Redesigning a minibinder against a BcepMu gp16 family protein

The target was a phage-associated protein of the BcepMu gp16 family.

Target sequence: MPKTHFKPLPYPQTLESARAYFLRHGINRSEWARYFGVDQQAISDLLRGQLKGTWGEAHKTAVLLGLKPNPDTPHKTAA

Starting binder sequence: SKEETIKFIEENFLKGEDSKLEEYVKNMSIDDLKNFMSYLKYYYNNILGKLGKEDKKVRKIMRRAERLGDFVIDRIEELEKEEEEKNQ

Predicted starting complex, target first:
């Protein structure tokens, strides 16, 4: 069984700092995406600025990437 | 309107007609934008989400919906800011 566990990136991040975070910590984006159950293409689109991550599945990904502030709502009554 | 808005979303946005969507949304009032956003969220969660997030075609359409929703939310925020500035 995989023993890797990842953490969300700390808020706040810019697009550049979030990209650097993966490189600095040697994080494989595909493994990170699988761990959190998010779409790797959404990560790529967010980090390139093609998605803003305001709502939907992209918002969950953006919060995990530290691009959006939402520490109070990701687990708010299982929302 | 509700039916017209959903039909517009299906025909022009989610089936590949991106350019008309920004023009359509750009001229909406705050109330119309909020209604549009509600219908988009409904379609996203109850139609696209139930078709299967693991289908690549569905995910591509969902990401397009997310981009349109980002634009709508930004527009609502712009208009709300303008109203606040007028009241200050």
């Amino acid at each position: 069984m995989p023993k890797t566990h990842f953490k969300p990136l700390p808020y706040p991040q810019t697009l550049e700092s979030a990209r650097a975070y993966f490189l600095r910590h040697g994080i494989n984006r595909s493994e990170w995406a699988r761990y959190f159950g998010v779409d790797q293409q959404a990560i790529s689109d967010l980090l390139r600025g093609q998605l803003k991550g305001t709502w939907g599945e992209a918002h969950k990904t953006a919060v995990l990437l530290g691009l959006k502030p939402n520490p109070d709502t990701p687990h708010k009554t299982a929302a | 309107s509700k039916e017209e808005t959903i039909k517009f979303i299906e025909e022009n946005f989610l089936k590949g007609e991106d350019s008309k969507l920004e023009e359509y949304v750009k001229n909406m009032s705050i109330d119309d934008l909020k209604n549009f956003m509600s219908y988009l969220k409904y379609y996203y969660n109850n139609i696209l989400g139930k078709l299967g997030k693991e289908d690549k075609k569905v995910r591509k359409i969902m990401r397009r919906a997310e981009r349109l929703g980002d634009f709508v939310i930004d527009r609502i925020e712009e208009l709300e800011k303008e109203e606040e500035e007028k009241n200050q």

All structures and effects on binding described here were computed predictions, not measurements.

Trial 1 made the substitution D74L in the binder's fourth helix, where the aspartate formed a salt bridge with target K52. The change was predicted to be helpful, and this design became the current lead. The leucine rested against target K52 and T54, so nonpolar contact with their carbon atoms may have been worth more than the charge pair.

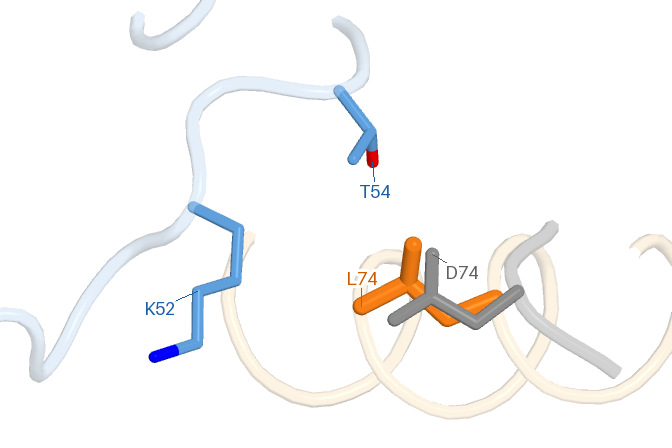
D74L beside target K52 and T54, with the old side chain in gray, the new one in orange and target residues in blue. Each close-up shows one of several predicted models, with close polar atoms joined by dashes; the text follows the consensus of the predictions, so the two can differ.

Trial 2 added K2M+E54K+A65V. Binder K2, in the first helix, and E54, in a loop, had no lasting contact with the target, while A65 in the fourth helix grazed target W55. Predicted to be helpful, the set joined the current lead. V65 now sat against W55, although binder L40 lost its hold on that ring and binder R67 left target L51. The larger valine plausibly filled space beside the tryptophan, but it was never tested alone.

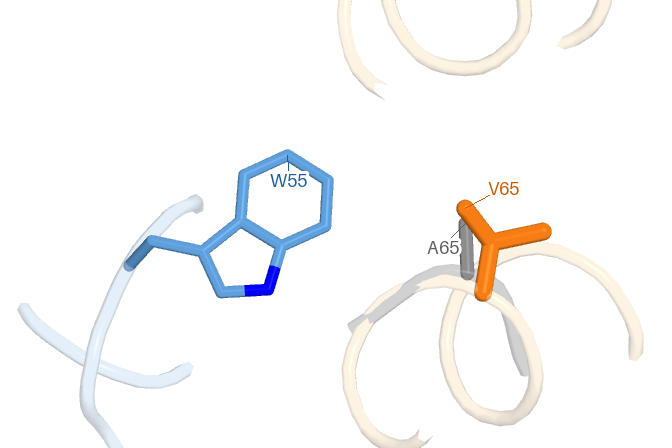
A65V next to target W55.

Trial 3 tested R63K in the fourth helix. The arginine made salt bridges with target D39 and D45 and lay against Q41 and A42. This swap was predicted to be very harmful, and the binder could no longer be placed reliably. Lysine keeps the positive charge, which suggests that arginine's longer reach and broad, hydrogen-bonding tip were needed to span both aspartates.

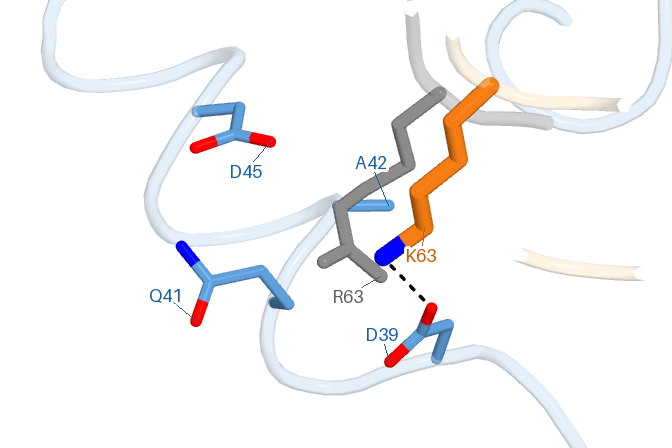
R63K among target D39, Q41, A42 and D45.

One helical turn along, trial 4 made R67M, replacing an arginine that leaned on target Q50. It was predicted to be harmful and was dropped. Methionine kept that contact and also reached target L51, while binder K53 settled against target E57. The added contacts do not explain the result, though a positive charge may be useful near the target's acidic residues.

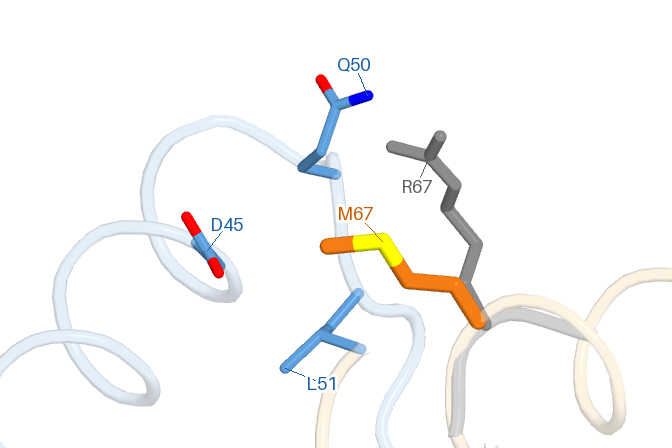
R67M near target D45, Q50 and L51.

Trial 5 combined K53N+E66T+R67D. Binder K53, in a loop, paired with target E57, and binder R67 touched target Q50. In the fourth helix, E66 hydrogen-bonded to the backbone of target E57 and A58, and through its own backbone to target W55. The combination was predicted to be strongly harmful. No dependable complex emerged, perhaps because a salt bridge was removed, a hydrogen-bonding side chain shortened and a charge reversed all at once.

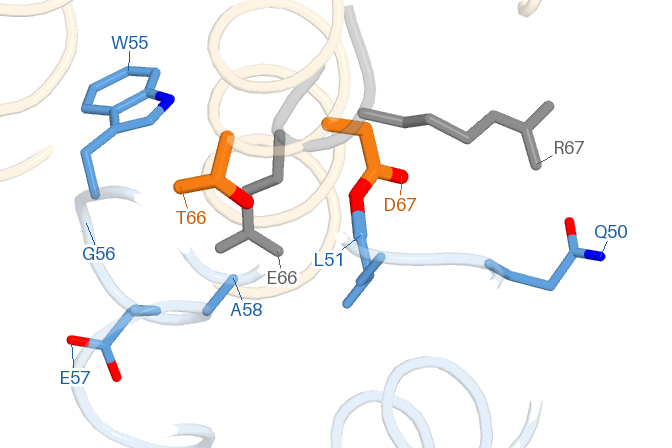
E66T and R67D with target Q50, L51 and W55 through A58.

In trial 6, N12S+L14K+E66K changed two first-helix residues with no regular target contact, along with the glutamate that held the backbone of target E57 and A58. Together they were predicted to be very harmful. K66 touched target L51 and W55 and kept its backbone bond to W55, but the bonds to E57 and A58 disappeared. Binder Y44 also let go of target G56 and E57, and binder R59 lost its salt bridge to target D39. Lysine's side chain cannot accept hydrogen bonds from backbone NH groups, a likely problem here, though the other substitutions may have contributed.

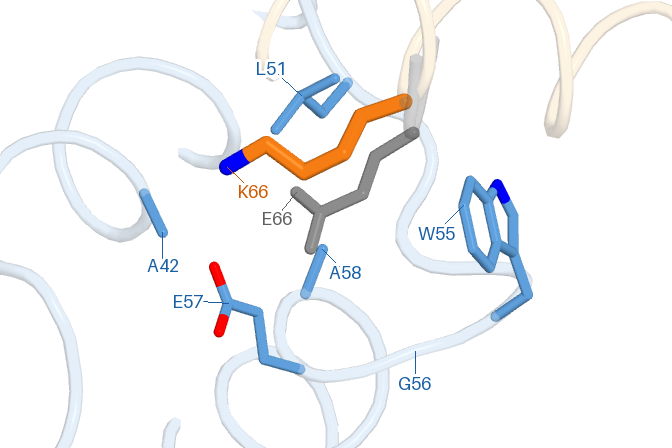
E66K with target A42, L51 and W55 through A58.

Trial 7 introduced G69L at a fourth-helix glycine that only brushed target T54 and W55. The substitution was predicted to be severely harmful, leaving the binder's position uncertain. The glycine's sparse contacts probably reflected a close approach between helix and target loop, with no room for a leucine.

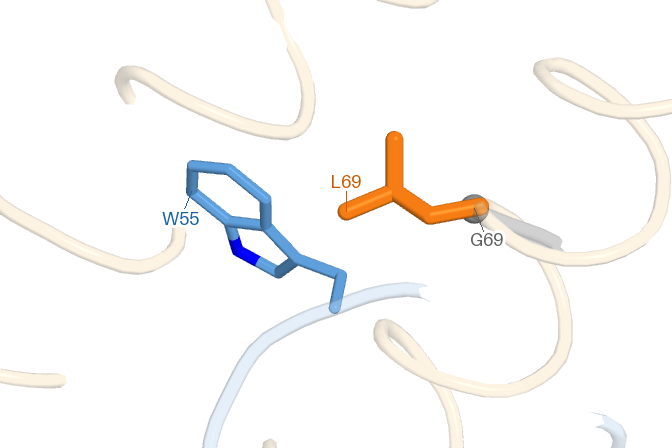
G69L beside target W55.

Trial 8 made K41P+F71R. Binder K41 in the third helix lay along target W55, whereas F71 in the fourth had no consistent target partner. This pair was predicted to be highly harmful and gave no trustworthy binding arrangement. Proline tends to disrupt helices, and trading phenylalanine for a charged residue could also have unsettled the fold.

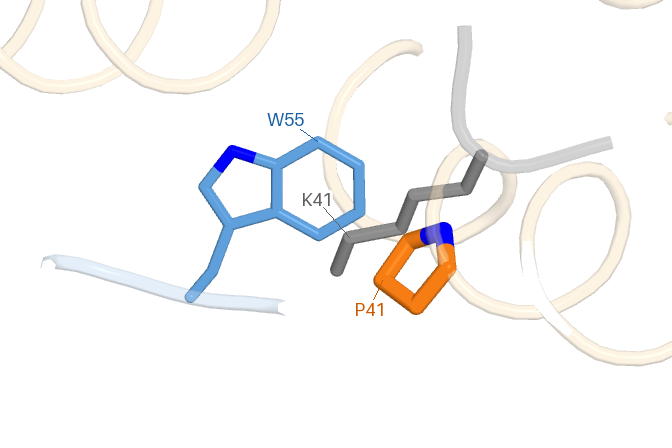
K41P and target W55.

Trial 9 placed E4K+N12S in the first helix, where neither original residue kept contact with the target. The pair was predicted to be helpful and was carried into the current lead. Neither new residue engaged the target, so the contacts offer no explanation. An indirect effect on the binder's fold or charge is possible.

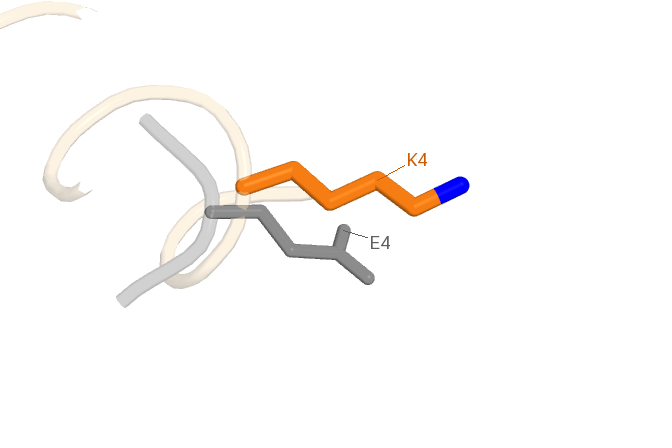
E4K, with no target residue close enough to draw.

Trial 10 tried M37L+G69I. The third-helix methionine rested on target W55, and the glycine skimmed target T54 and W55. The result was predicted to be very harmful, with no well-defined complex. Crowding at position 69 would fit the earlier leucine result, leaving the effect of M37L unknown.

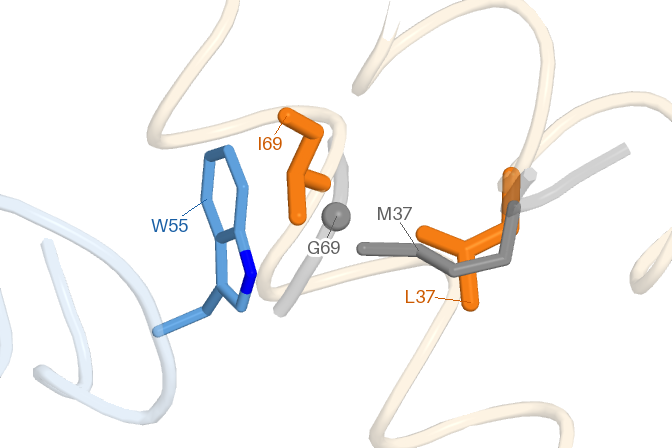
G69I and M37L around target W55.

Trial 11 changed adjacent residues with G69V+D70W. Next to the glycine, binder D70 hydrogen-bonded to the backbone of target K52 and T54 and to the T54 side chain. These substitutions were predicted to be strongly harmful, and the binder found no reliable seat. Valine may have crowded the loop, while a bulky tryptophan could hardly have replaced aspartate as a hydrogen-bond acceptor.

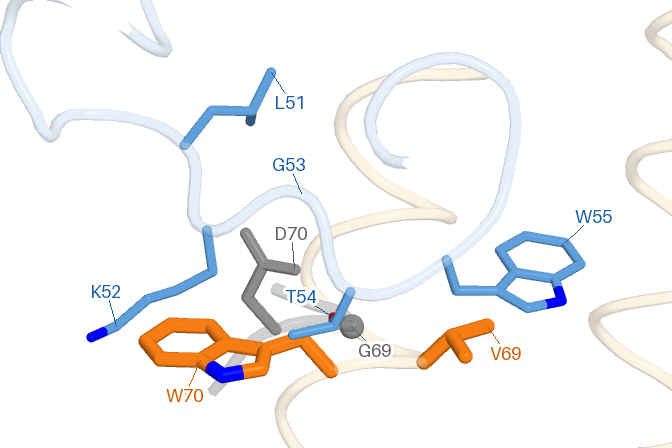
D70W and G69V along target L51 through W55.

Trial 12 made S19D+K41P+K57R. Binder S19 in the second helix and K57 in the fourth lacked persistent target contacts, while K41 flanked target W55. The trio was predicted to be severely harmful, and its placement was unresolved. Sharing K41P with trial 8 made a distorted third helix the natural suspect, although neither trial isolated the proline.

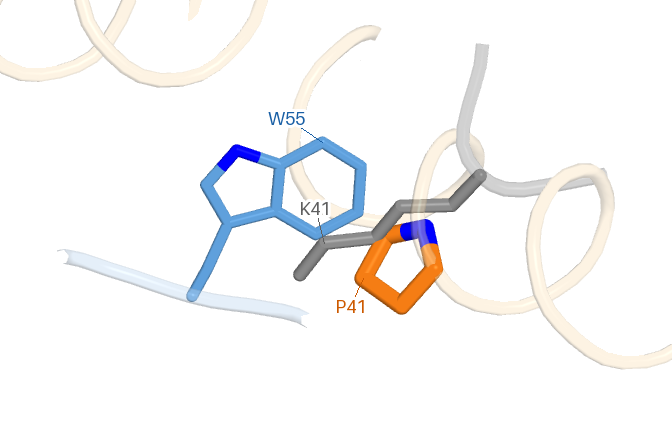
K41P alongside target W55.

Trial 13 altered the third helix with L40F+K41E. In the current lead, L40 was only in glancing contact with target W55, and K41 lay against it. The pair was predicted to be very harmful, even though both new side chains touched W55. Contacts alone do not account for this. Phenylalanine might have strained the local packing, or glutamate might have suited the electron-rich ring less well than a positive lysine.

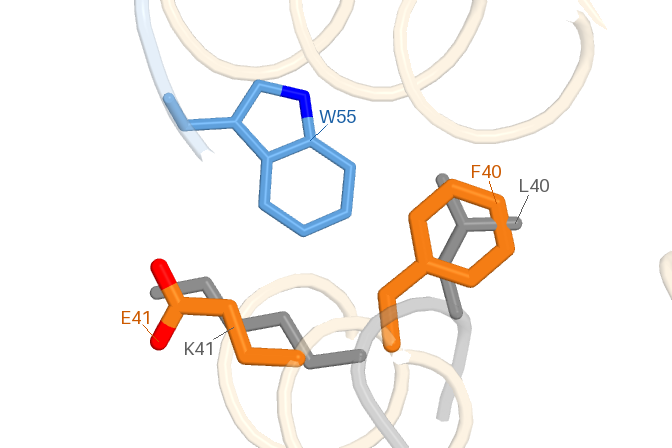
K41E and L40F next to target W55.

Trial 14 applied D70V+I73L to the fourth helix. D70 supplied hydrogen bonds to target K52 and T54, and binder I73 nestled against target T54 and W55. This variant was predicted to be highly harmful and could not be positioned with confidence. Valine's side chain cannot form hydrogen bonds, which is a plausible cause, but the altered branching at position 73 may also have mattered.

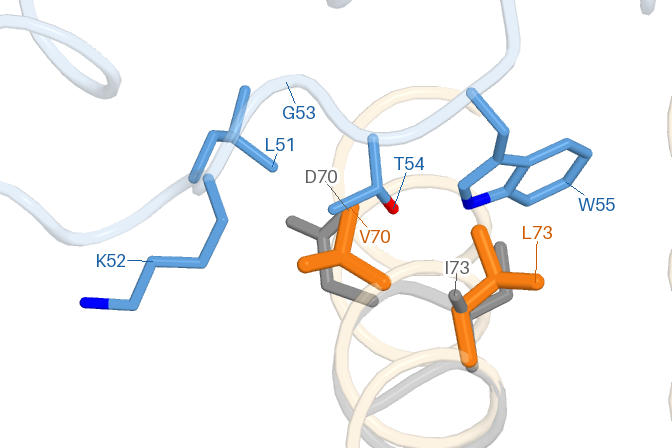
D70V and I73L near target L51 through W55, with the variant laid onto the earlier design's pose.

Trial 15 made Y44T in the third helix. The tyrosine covered target W55 and G56 and hydrogen-bonded to the backbone of E57. On its own, the substitution was predicted to be strongly harmful. Threonine retained only the W55 contact, and new contacts from binder L40 to target W55 and binder R59 to target D39 did not compensate. Although threonine also carries a hydroxyl, it was probably too short to reach the same backbone.

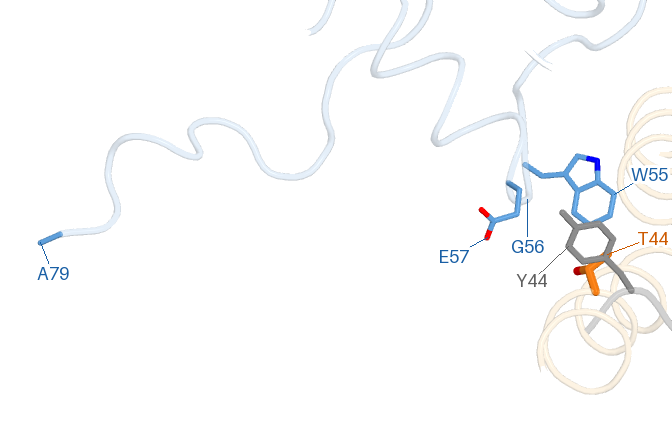
Y44T with target W55, G56, E57 and A79.

Trial 16 brought together Y44F+V65L+G69L. All three original residues bordered target W55, with the tyrosine also reaching G56 and E57. The set was predicted to be very harmful, and no convincing complex formed. G69L had done comparable damage alone, so this said little about removing the tyrosine hydroxyl or enlarging the valine.

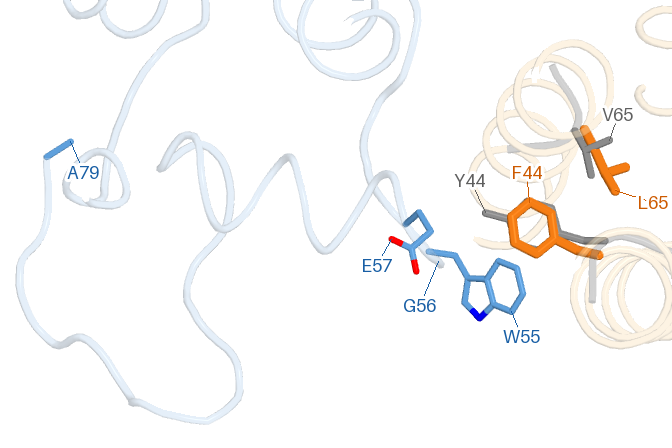
Y44F and V65L with target W55, G56, E57 and A79.

Trial 17 tested D70T, changing only the aspartate that bonded to target K52 and T54. Threonine here was predicted to be severely harmful. It touched T54 but made none of the former hydrogen bonds. Elsewhere, binder R63 shifted from target Q41 to L51, binder R67 left target Q50, and binder K53 drew against target E57. A lone hydroxyl apparently could not stand in for a carboxylate on this loop.

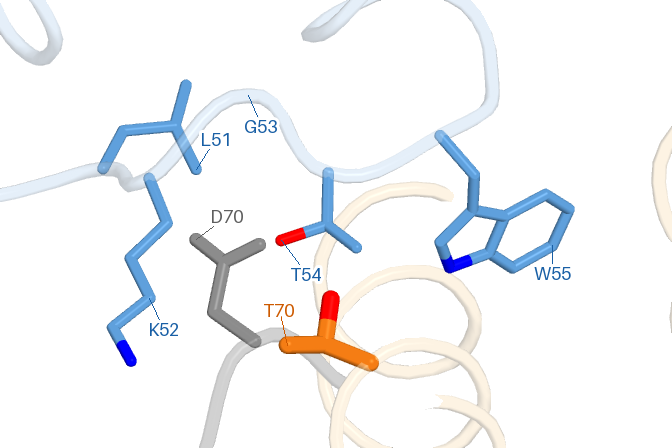
D70T beside target L51 through W55.

Trial 18 combined N45L+E66Y. Binder N45 in the third helix had no stable target contact, while E66 bonded to target W55, E57 and A58. The two were predicted to be highly harmful. Y66 lay against target L51, W55 and A58 and kept the bonds to W55 and E57, but not to A58. Binder Y44 lost target G56 and E57, and binder R63 lost its salt bridge to target D39. The large ring may have displaced its neighbors, although N45L cannot be ruled out.

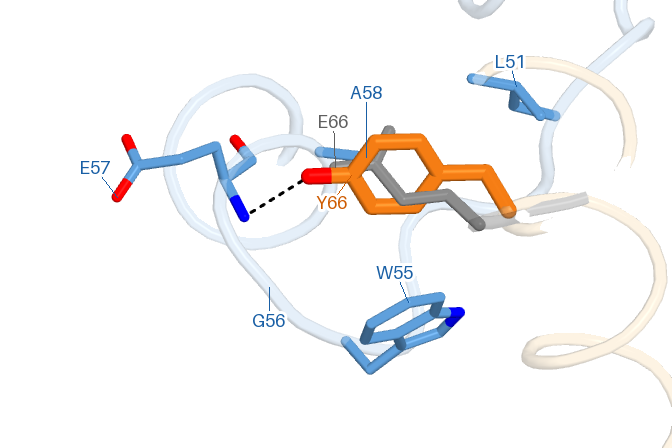
E66Y with target L51 and W55 through A58.

The best design overall was the one from trial 9, carrying K2M+E4K+N12S+E54K+A65V+D74L. Relative to the start, these substitutions were together predicted to be very helpful, and the interface was modelled with confidence.

Final binder sequence: SMEKTIKFIEESFLKGEDSKLEEYVKNMSIDDLKNFMSYLKYYYNNILGKLGKKDKKVRKIMRRVERLGDFVILRIEELEKEEEEKNQ

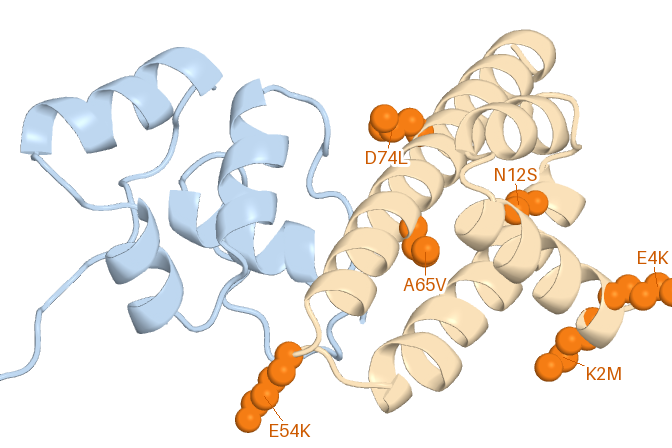
The final complex, with the target in pale blue, the binder in pale orange and side chains that differ from the start as orange spheres.

The predictions favored a binder that surrounds target W55 without crowding it. Binder M37, K41, Y44, V65 and I73 provided that enclosure, using nonpolar side chains, a long lysine and a tyrosine able to reach the backbone of target E57. Glycine suited binder position 69, where every variant with a larger residue fared much worse. Leucine was preferred over aspartate at position 74, although its contacts did not persist in the final model.

Around that core, the predictions favored precisely placed polar groups: glutamate at binder position 66 for the backbone of target E57 and A58, aspartate at 70 for target K52 and T54, and arginine at 63 for target D39 and D45. Binder K53 paired with target E57, and arginine did better than methionine at binder position 67, beside target Q50. The changes to avoid were lysine at binder position 63, threonine at 44 or 70, and bulk at 69. Combined substitutions also argued, less directly, against replacing binder E66, putting proline at 41, or pairing phenylalanine at 40 with glutamate at 41.